Side-chain substitutions in an antibody against a Neiella STAS domain-containing protein

The starting design is an antibody Fv that sits against a largely helical surface of its target, a STAS domain-containing protein from Neiella. All structures and binding outcomes here are computed rather than measured, so they may be mistaken.

Target sequence: MKMNWQDSALVTELTKQGNRWLLAGAFDRFSLMSVWPQLKALPTGSDITLDLQKLGRVDSAGLAGLVQLRIKAEQQQVALNFENVPQQLCHMAHLFNVDVLLALPRQNTSEVENS

Starting design: VH: EVKLHQSGAELVNPGASVKISCKAPGYISQFLSMEWVKQRPGHGLEWIGEIWPFVDLANYNEKFKDKATFTADTSSNTAYMQLSSLTSDDSAVYYCAKGDFLYWGQGTTVTVSS VL: DIELTQSPSSMYASLGERVTITCKASQDISNQLNWFQQKPGKSPKTLIYHANLLKDGVPSRFSGSGSGQDYSLIISSLEFEDMGIYYCLQDGSYPFTFGGGTKLELK

Here is the predicted structure of the unmutated complex.
Amino acid sequence: MKMNWQDSALVTELTKQGNRWLLAGAFDRFSLMSVWPQLKALPTGSDITLDLQKLGRVDSAGLAGLVQLRIKAEQQQVALNFENVPQQLCHMAHLFNVDVLLALPRQNTSEVENS
Amino acid sequence: EVKLHQSGAELVNPGASVKISCKAPGYISQFLSMEWVKQRPGHGLEWIGEIWPFVDLANYNEKFKDKATFTADTSSNTAYMQLSSLTSDDSAVYYCAKGDFLYWGQGTTVTVSS
Amino acid sequence: DIELTQSPSSMYASLGERVTITCKASQDISNQLNWFQQKPGKSPKTLIYHANLLKDGVPSRFSGSGSGQDYSLIISSLEFEDMGIYYCLQDGSYPFTFGGGTKLELK
Repeated sequence: MKMNWQDSALVTELTKQGNRWLLAGAFDRFSLMSVWPQLKALPTGSDITLDLQKLGRVDSAGLAGLVQLRIKAEQQQVALNFENVPQQLCHMAHLFNVDVLLALPRQNTSEVENS
Repeated sequence: EVKLHQSGAELVNPGASVKISCKAPGYISQFLSMEWVKQRPGHGLEWIGEIWPFVDLANYNEKFKDKATFTADTSSNTAYMQLSSLTSDDSAVYYCAKGDFLYWGQGTTVTVSS
Repeated sequence: DIELTQSPSSMYASLGERVTITCKASQDISNQLNWFQQKPGKSPKTLIYHANLLKDGVPSRFSGSGSGQDYSLIISSLEFEDMGIYYCLQDGSYPFTFGGGTKLELK
């Protein structure tokens, strides 16, 4: 089935290629649960990179999902890294005071994980 | 070991509604989902659904979608489950659990009179 | 829905005995399996999460193993306080589902 941008909120995809996982499409209150069980299935003791370069729309529910994922990763001794983090997500993480928990770049650094 | 505090036992008439509360202490993150579980006497455990309290996002087991409604009050780290249109099949002990079932409430007994 | 089949449904065991309880899932659940102990009149108590991680405060005689569809809870040397009902739960696919339970009684 072919999807356009207006349907991306309903078509969220997680692709796992070894320890590099790509989360694509919308990650919001409407789409989060479609991938959540597979996303939280972190292999114990692994080193996982979650690549966010193809994320579309993210809302506060998406942020909550990433926070919960980080908490779960710590409990399962998973080294979880986010790459190519959208600036909007960094902004929301700062507003909710969870940027340190998510190990996201500081607001005034030139380091951008998606570049 | 019980870490969550649930509201007390309920004795109710058929057709009524009941609202069960579940309060987590402040050190348990509000970003963690709250799970709801049903246990009937002599039966196993059934997952009713979950709420993500910070964003008020609920996911229901299809079996319970017309029975249970989840809400939350993030300022008090408290989640709620309302059970509607009660029948004798709804007589059970109801548990809340948080942090991927790492923290459990003490249970709330609901008895629907015959 | 993912069905979890626990075996045995009940058993008797002696103090100091090694006890193994199994939980078989109807499909791969990628180690998203938890083990609980429940004593009469009490809430469930988490023993093992993510198939093999011991919850803080749970005695080291408890361990979990397995992958894919096949999981086990192991008590290396049974203590009197270990009597009760043991449940597995999968949280790898919605809806989350429990096994039917295993009642463990002192022989």

Numbering runs sequentially along each chain and follows no antibody scheme. Heavy-chain W52 lies against target L32, M33, W36, A64, G65 and Q68, while heavy-chain F31 and L32 cover neighbouring nonpolar residues. Heavy-chain D100 forms a salt bridge with target K72, and light-chain D91 does the same with target K40. Each variant is compared with the parent sequence, meaning the best design at that point.

For binding to the target, is the heavy-chain F54Y variant an upgrade or a downgrade?

Result: A large predicted downgrade. In CDR-H2, F54 rests against target F96. Tyrosine adds only a hydroxyl, yet the variant cannot be placed reliably on the target. A polar group may be costly at this nonpolar contact, so phenylalanine stays.

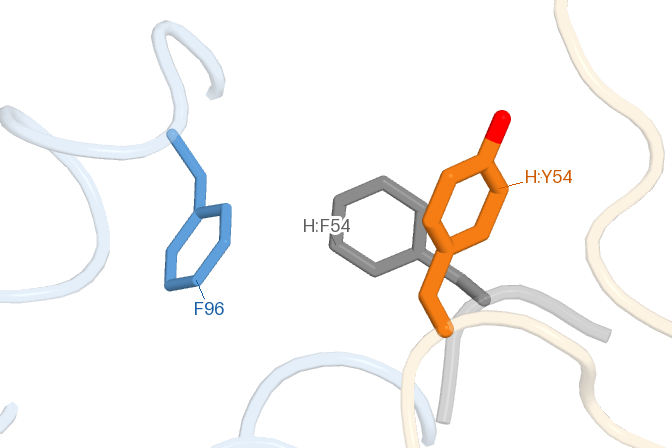
Heavy-chain F54Y is overlaid on the parent pose near target F96, with the old side chain gray, the new one orange and the target blue. In every panel, a dashed line is a polar contact in that particular model; the text counts only contacts that most of the models share.

Is the heavy-chain S33T variant worse at binding the target than the parent sequence?

Result: Yes, it is predicted to be far worse. The backbone of this CDR-H1 serine hydrogen-bonds to target Q68. With threonine, the antibody sits differently and the residue only grazes target S60. The original arrangement may have no room for the extra methyl group.

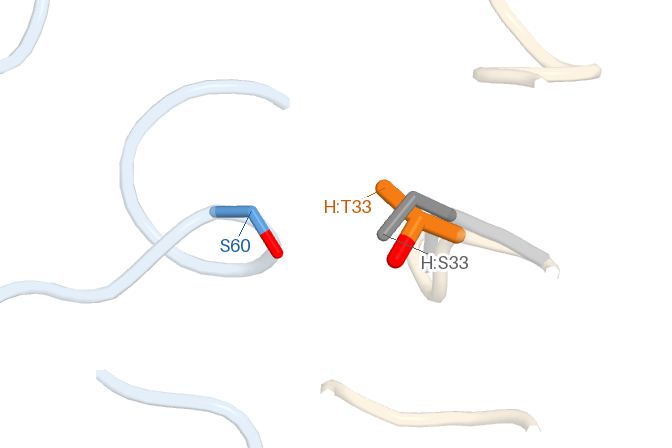
Heavy-chain S33T appears near target S60, with the parent overlaid on the new pose.

Does light-chain F96L make this antibody a weaker binder?

Result: Yes, much weaker in the prediction. This CDR-L3 phenylalanine only brushes target K40, but the leucine variant has no dependable pose. Such a faint contact does not explain the loss; perhaps the ring supports the surrounding loops.

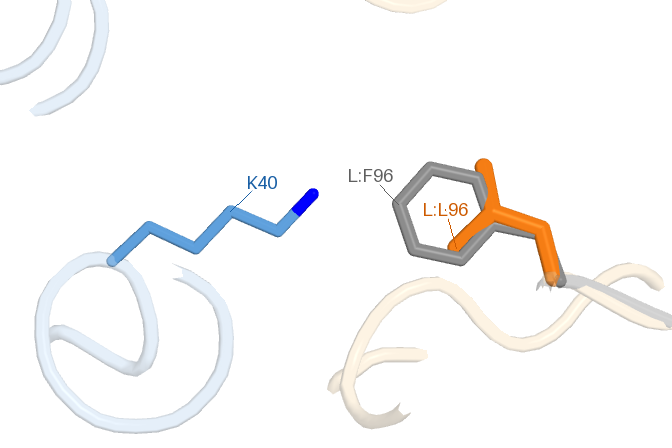
Light-chain F96L is overlaid on the parent pose beside target K40.

Is heavy-chain F31L a step up or a step down for binding?

Result: A predicted step down. From CDR-H1, the phenylalanine spans target A64, V67 and V98, whereas leucine reaches only V67. Heavy-chain S33 gains a hydrogen bond to target Q68, apparently too little to repay the lost nonpolar packing.

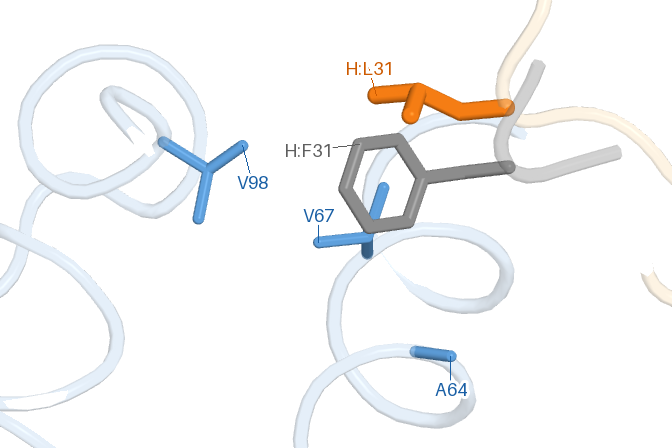
Heavy-chain F31L is shown with target A64, V67 and V98.

Does the heavy-chain Q30N + S33P variant bind less well than the parent sequence?

Result: Yes, its computed binding is far worse. Position 30 in CDR-H1 has no lasting target contact with either side chain. Proline at 33 lies against target Q68, but the backbone hydrogen bond is gone, and light-chain L53 loses touch with target T44. Proline lacks a backbone NH and restricts loop shape, making it a plausible cause, though this pair alone cannot establish that.

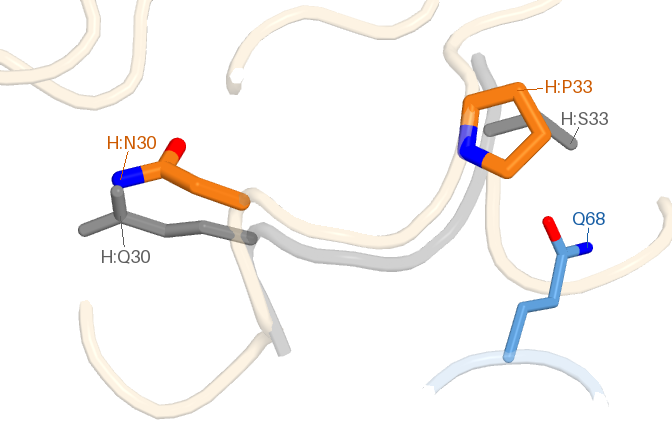
Heavy-chain Q30N + S33P is shown with target Q68.

Does heavy-chain V55E weaken binding to the target?

Result: Yes, predicted binding falls sharply. This CDR-H2 valine sits against target S60 and A61. Glutamate keeps that packing and adds a salt bridge to target R29 and a hydrogen bond to S60. However, the pose shifts: heavy-chain W52 leaves target Q68, heavy-chain N59 leaves target M33, and light-chain H50 loses its hydrogen bond to target Q76. The local gains seem to cost the wider fit.

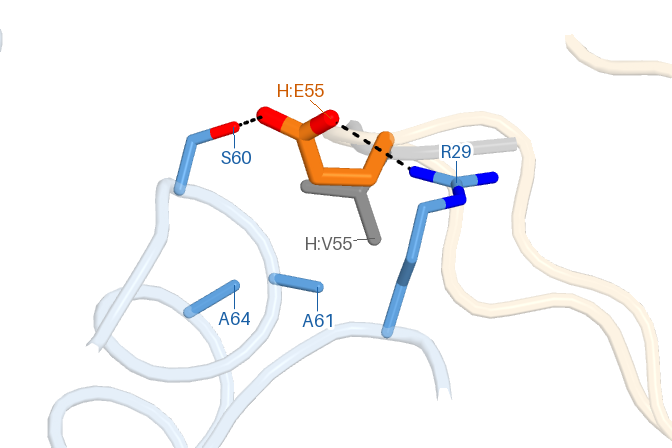
Heavy-chain V55E is shown among target R29, S60, A61 and A64.

Is heavy-chain Q30N on its own an upgrade or a downgrade?

Result: A predicted upgrade, and it enters the parent sequence. Neither glutamine nor the shorter asparagine holds a contact with the target. Elsewhere, heavy-chain S33 gains a hydrogen bond to target Q68, while light-chain H50 loses its bond to target Q76. This exchange does not clearly explain the gain, which may come through loop shape. The outcome also points to S33P as the trouble in the earlier pair.

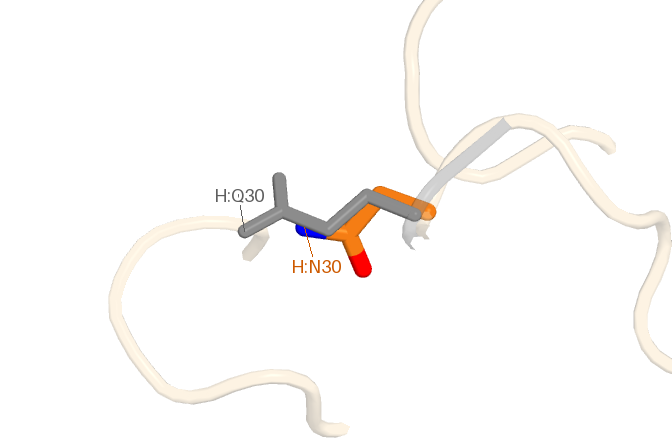
Heavy-chain Q30N is shown with no target residue near enough to draw.

Is heavy-chain G99L + light-chain Y49F worse at binding than the parent sequence?

Result: No, it is predicted to be better, and both substitutions are carried forward. The CDR-H3 glycine has no persistent target contact, while leucine reaches target I71 and Q75. In the light-chain framework, phenylalanine trades tyrosine's hydrogen bond to the target Q75 backbone for packing against that residue. Light-chain H50 also regains its bond to target Q76. Fuller coverage of this helix may explain the gain, but neither substitution can take the credit alone.

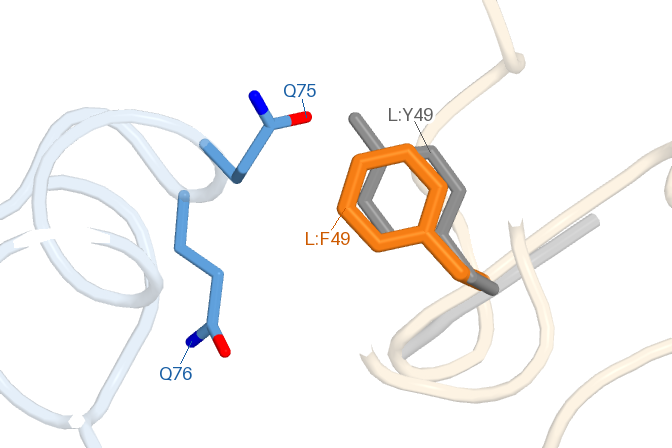
Light-chain Y49F is shown beside target Q75 and Q76.

Does heavy-chain E50M + light-chain G92V make the antibody a weaker binder?

Result: Yes, weaker as modelled. In CDR-H2, methionine settles against target M33, which glutamate only skims. In CDR-L3, valine replaces glycine's faint touch on target P37 with a backbone hydrogen bond to target Q38. Heavy-chain D100 and light-chain D91 also gain packing against target K40. These added contacts do not explain the decline, and the pair is left behind.

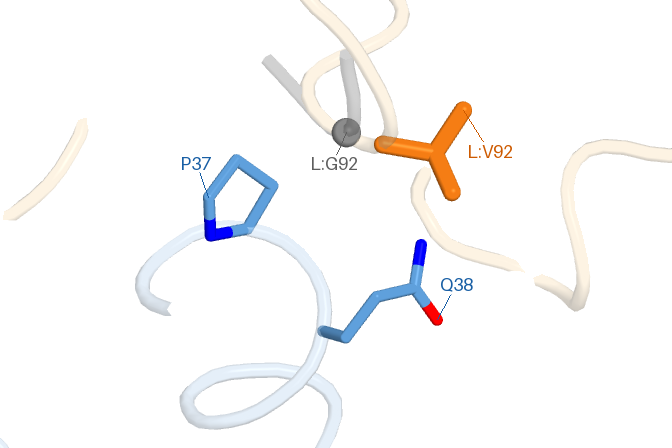
Light-chain G92V is shown with target P37 and Q38.

For binding, is light-chain D91Q an upgrade or a downgrade?

Result: A severe predicted downgrade. This CDR-L3 aspartate holds target K40 through a salt bridge and a backbone hydrogen bond. With the longer, neutral glutamine, no trustworthy pose emerges, suggesting that the charge pair helps locate the antibody.

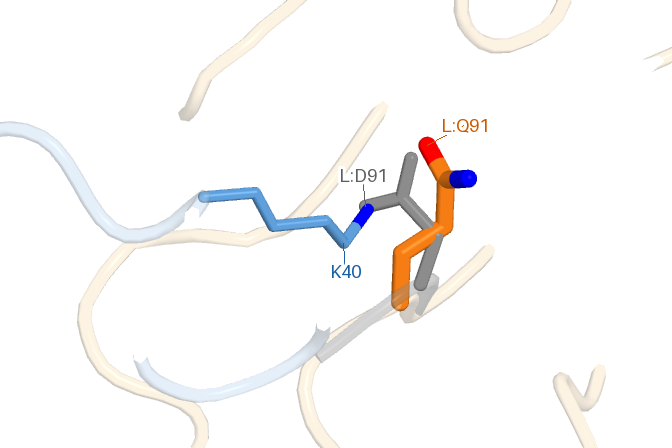
Light-chain D91Q is overlaid on the parent pose near target K40.

Is heavy-chain L32G a poorer binder than the parent sequence?

Result: Yes, it is expected to be much poorer. The CDR-H1 leucine lies against target Q68 and I71, while glycine just grazes target A64 in a shifted pose. Heavy-chain S33 loses its hydrogen bonding to target Q68, and heavy-chain L57 leaves target M33. Glycine probably both removes a supporting surface and loosens the loop.

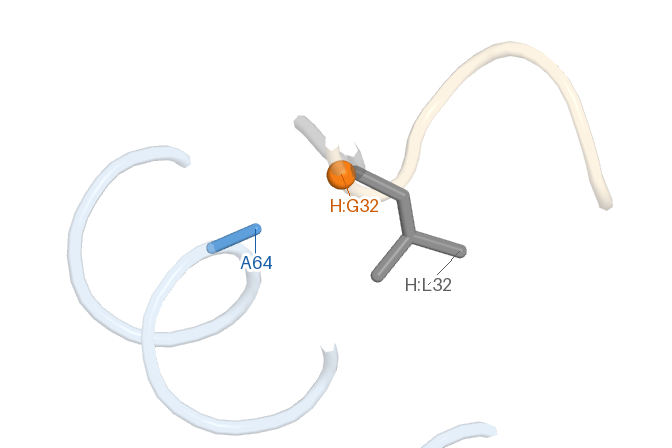
Heavy-chain L32G appears near target A64, with the parent overlaid on the new pose.

Does heavy-chain F31L weaken binding when made in the current parent sequence?

Result: Yes, predicted binding is again weaker. Phenylalanine here covers target L63, A64, V67 and V98, and leucine keeps only A64 and V67. Heavy-chain D100 gains packing against target K40, while light-chain H50 loses its hydrogen bond to target Q76. The same outcome in both backgrounds suggests that this patch needs the ring's reach.

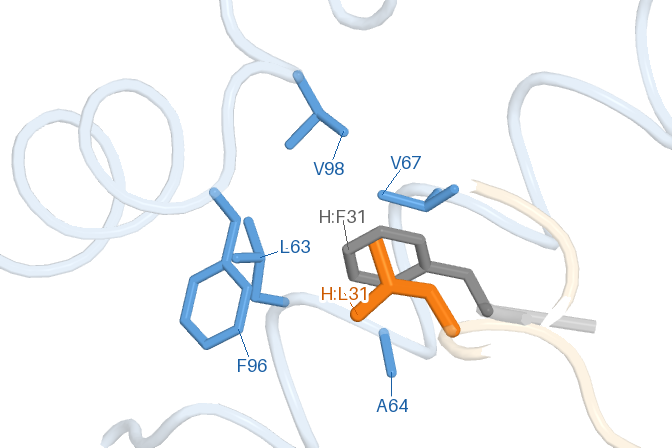
Heavy-chain F31L is shown with target L63, A64, V67, F96 and V98.

Is heavy-chain L57T + D100N a step up or a step down?

Result: A step down in computed binding. In the parent, L57 in CDR-H2 rests against target R29 and M33, and D100 in CDR-H3 pairs with target K72. The variant adopts another pose, in which threonine has no stable contact and asparagine hydrogen-bonds to target R29, S60 and A61. Lost packing, lost charge or both could lie behind the move.

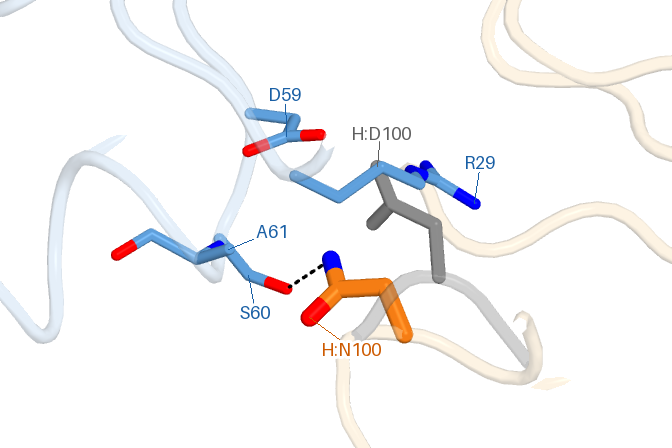
Heavy-chain D100N appears with target R29, D59, S60 and A61, with the parent overlaid on the new pose.

Is the light-chain F96W variant worse at binding than the parent sequence?

Result: No, it is predicted to be better, and the substitution is kept. Where phenylalanine hardly reaches target K40, tryptophan rests against target P37. Aromatic faces pack well against proline rings. Together with the leucine variant, this suggests that the position rewards a large aromatic side chain.

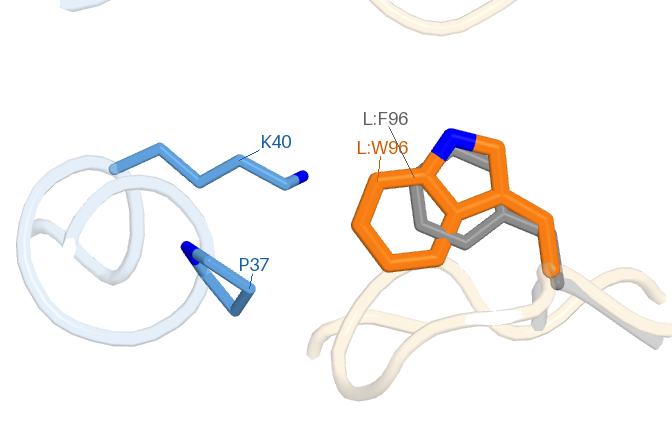
Light-chain F96W is shown with target P37 and K40.

Does light-chain Y94R make this a weaker binder?

Result: Yes, weaker by prediction. The CDR-L3 tyrosine covers target M33 and P37. Arginine stays against M33 and hydrogen-bonds to its backbone, and heavy-chain E50 also gains packing there, but position 94 no longer covers P37. A flexible, charged side chain seems a poor replacement for a ring on this nonpolar surface.

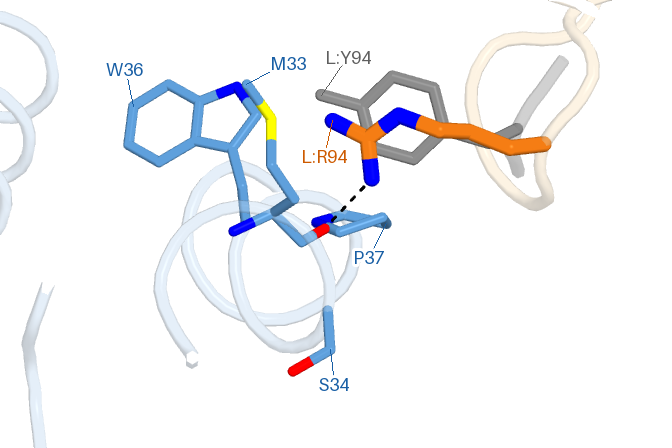
Light-chain Y94R is shown with target M33, S34, W36 and P37.

Is heavy-chain F31Y + W52F an upgrade or a downgrade?

Result: A predicted downgrade. Tyrosine at 31 preserves the packing against target A64, V67 and V98. Phenylalanine at 52, in CDR-H2, keeps target L32 and M33 but gives up W36, A64, G65 and Q68. Heavy-chain Y27 also loses its hold on target F96, and heavy-chain D100 its packing against target K72. The smaller ring at 52 is the likelier cause, although neither substitution is tested alone.

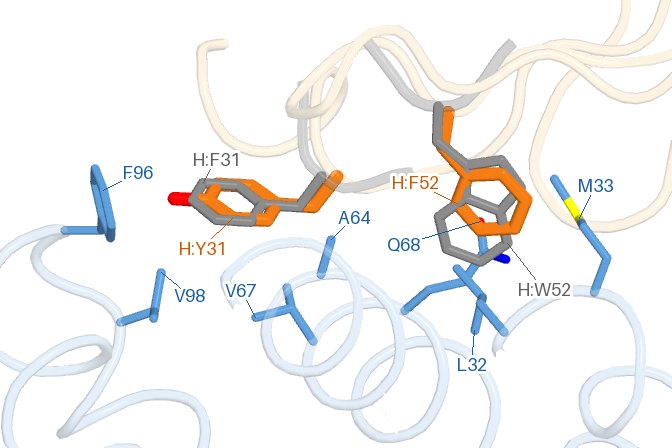
Heavy-chain F31Y + W52F is shown with target L32, M33, A64, V67, Q68, F96 and V98.

The best design overall carries heavy-chain Q30N + G99L and light-chain Y49F + F96W. It is predicted to bind far better than the starting design, and its interface is modelled with confidence.

Final design: VH: EVKLHQSGAELVNPGASVKISCKAPGYISNFLSMEWVKQRPGHGLEWIGEIWPFVDLANYNEKFKDKATFTADTSSNTAYMQLSSLTSDDSAVYYCAKLDFLYWGQGTTVTVSS VL: DIELTQSPSSMYASLGERVTITCKASQDISNQLNWFQQKPGKSPKTLIFHANLLKDGVPSRFSGSGSGQDYSLIISSLEFEDMGIYYCLQDGSYPWTFGGGTKLELK

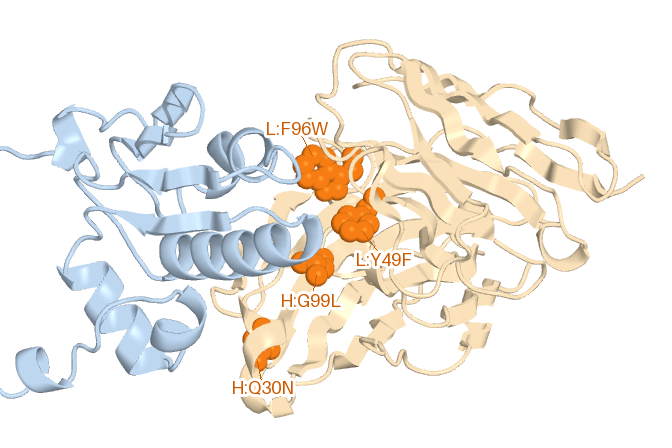
The final complex shows the target in pale blue and the antibody in pale orange, with side chains that differ from the start as orange spheres.

What, then, does this target want from a binder? The predictions favor broad aromatic side chains on its nonpolar patches: heavy-chain F31 over target A64, V67 and V98, heavy-chain F54 against target F96, light-chain Y94 and W96 around target P37, and probably heavy-chain W52 between the helices bearing target M33 and A64. Along target Q68, I71 and Q75, they favor a small hydrogen-bonding serine at heavy-chain 33, leucine at heavy-chain 32, and heavy-chain L99 together with light-chain F49. Asparagine is preferred to glutamine at heavy-chain 30, just outside the contact surface.

Opposite target K40 and K72, the predictions favor acidic partners, most clearly light-chain D91 and less certainly heavy-chain D100. They disfavor replacing the interface rings with leucine or arginine, removing the heavy-chain L32 side chain, putting threonine or proline at heavy-chain 33, and adding a hydroxyl at heavy-chain 54 or a negative charge at heavy-chain 55. New polar contacts bring no predicted benefit here when they come at the expense of the existing pose or packing.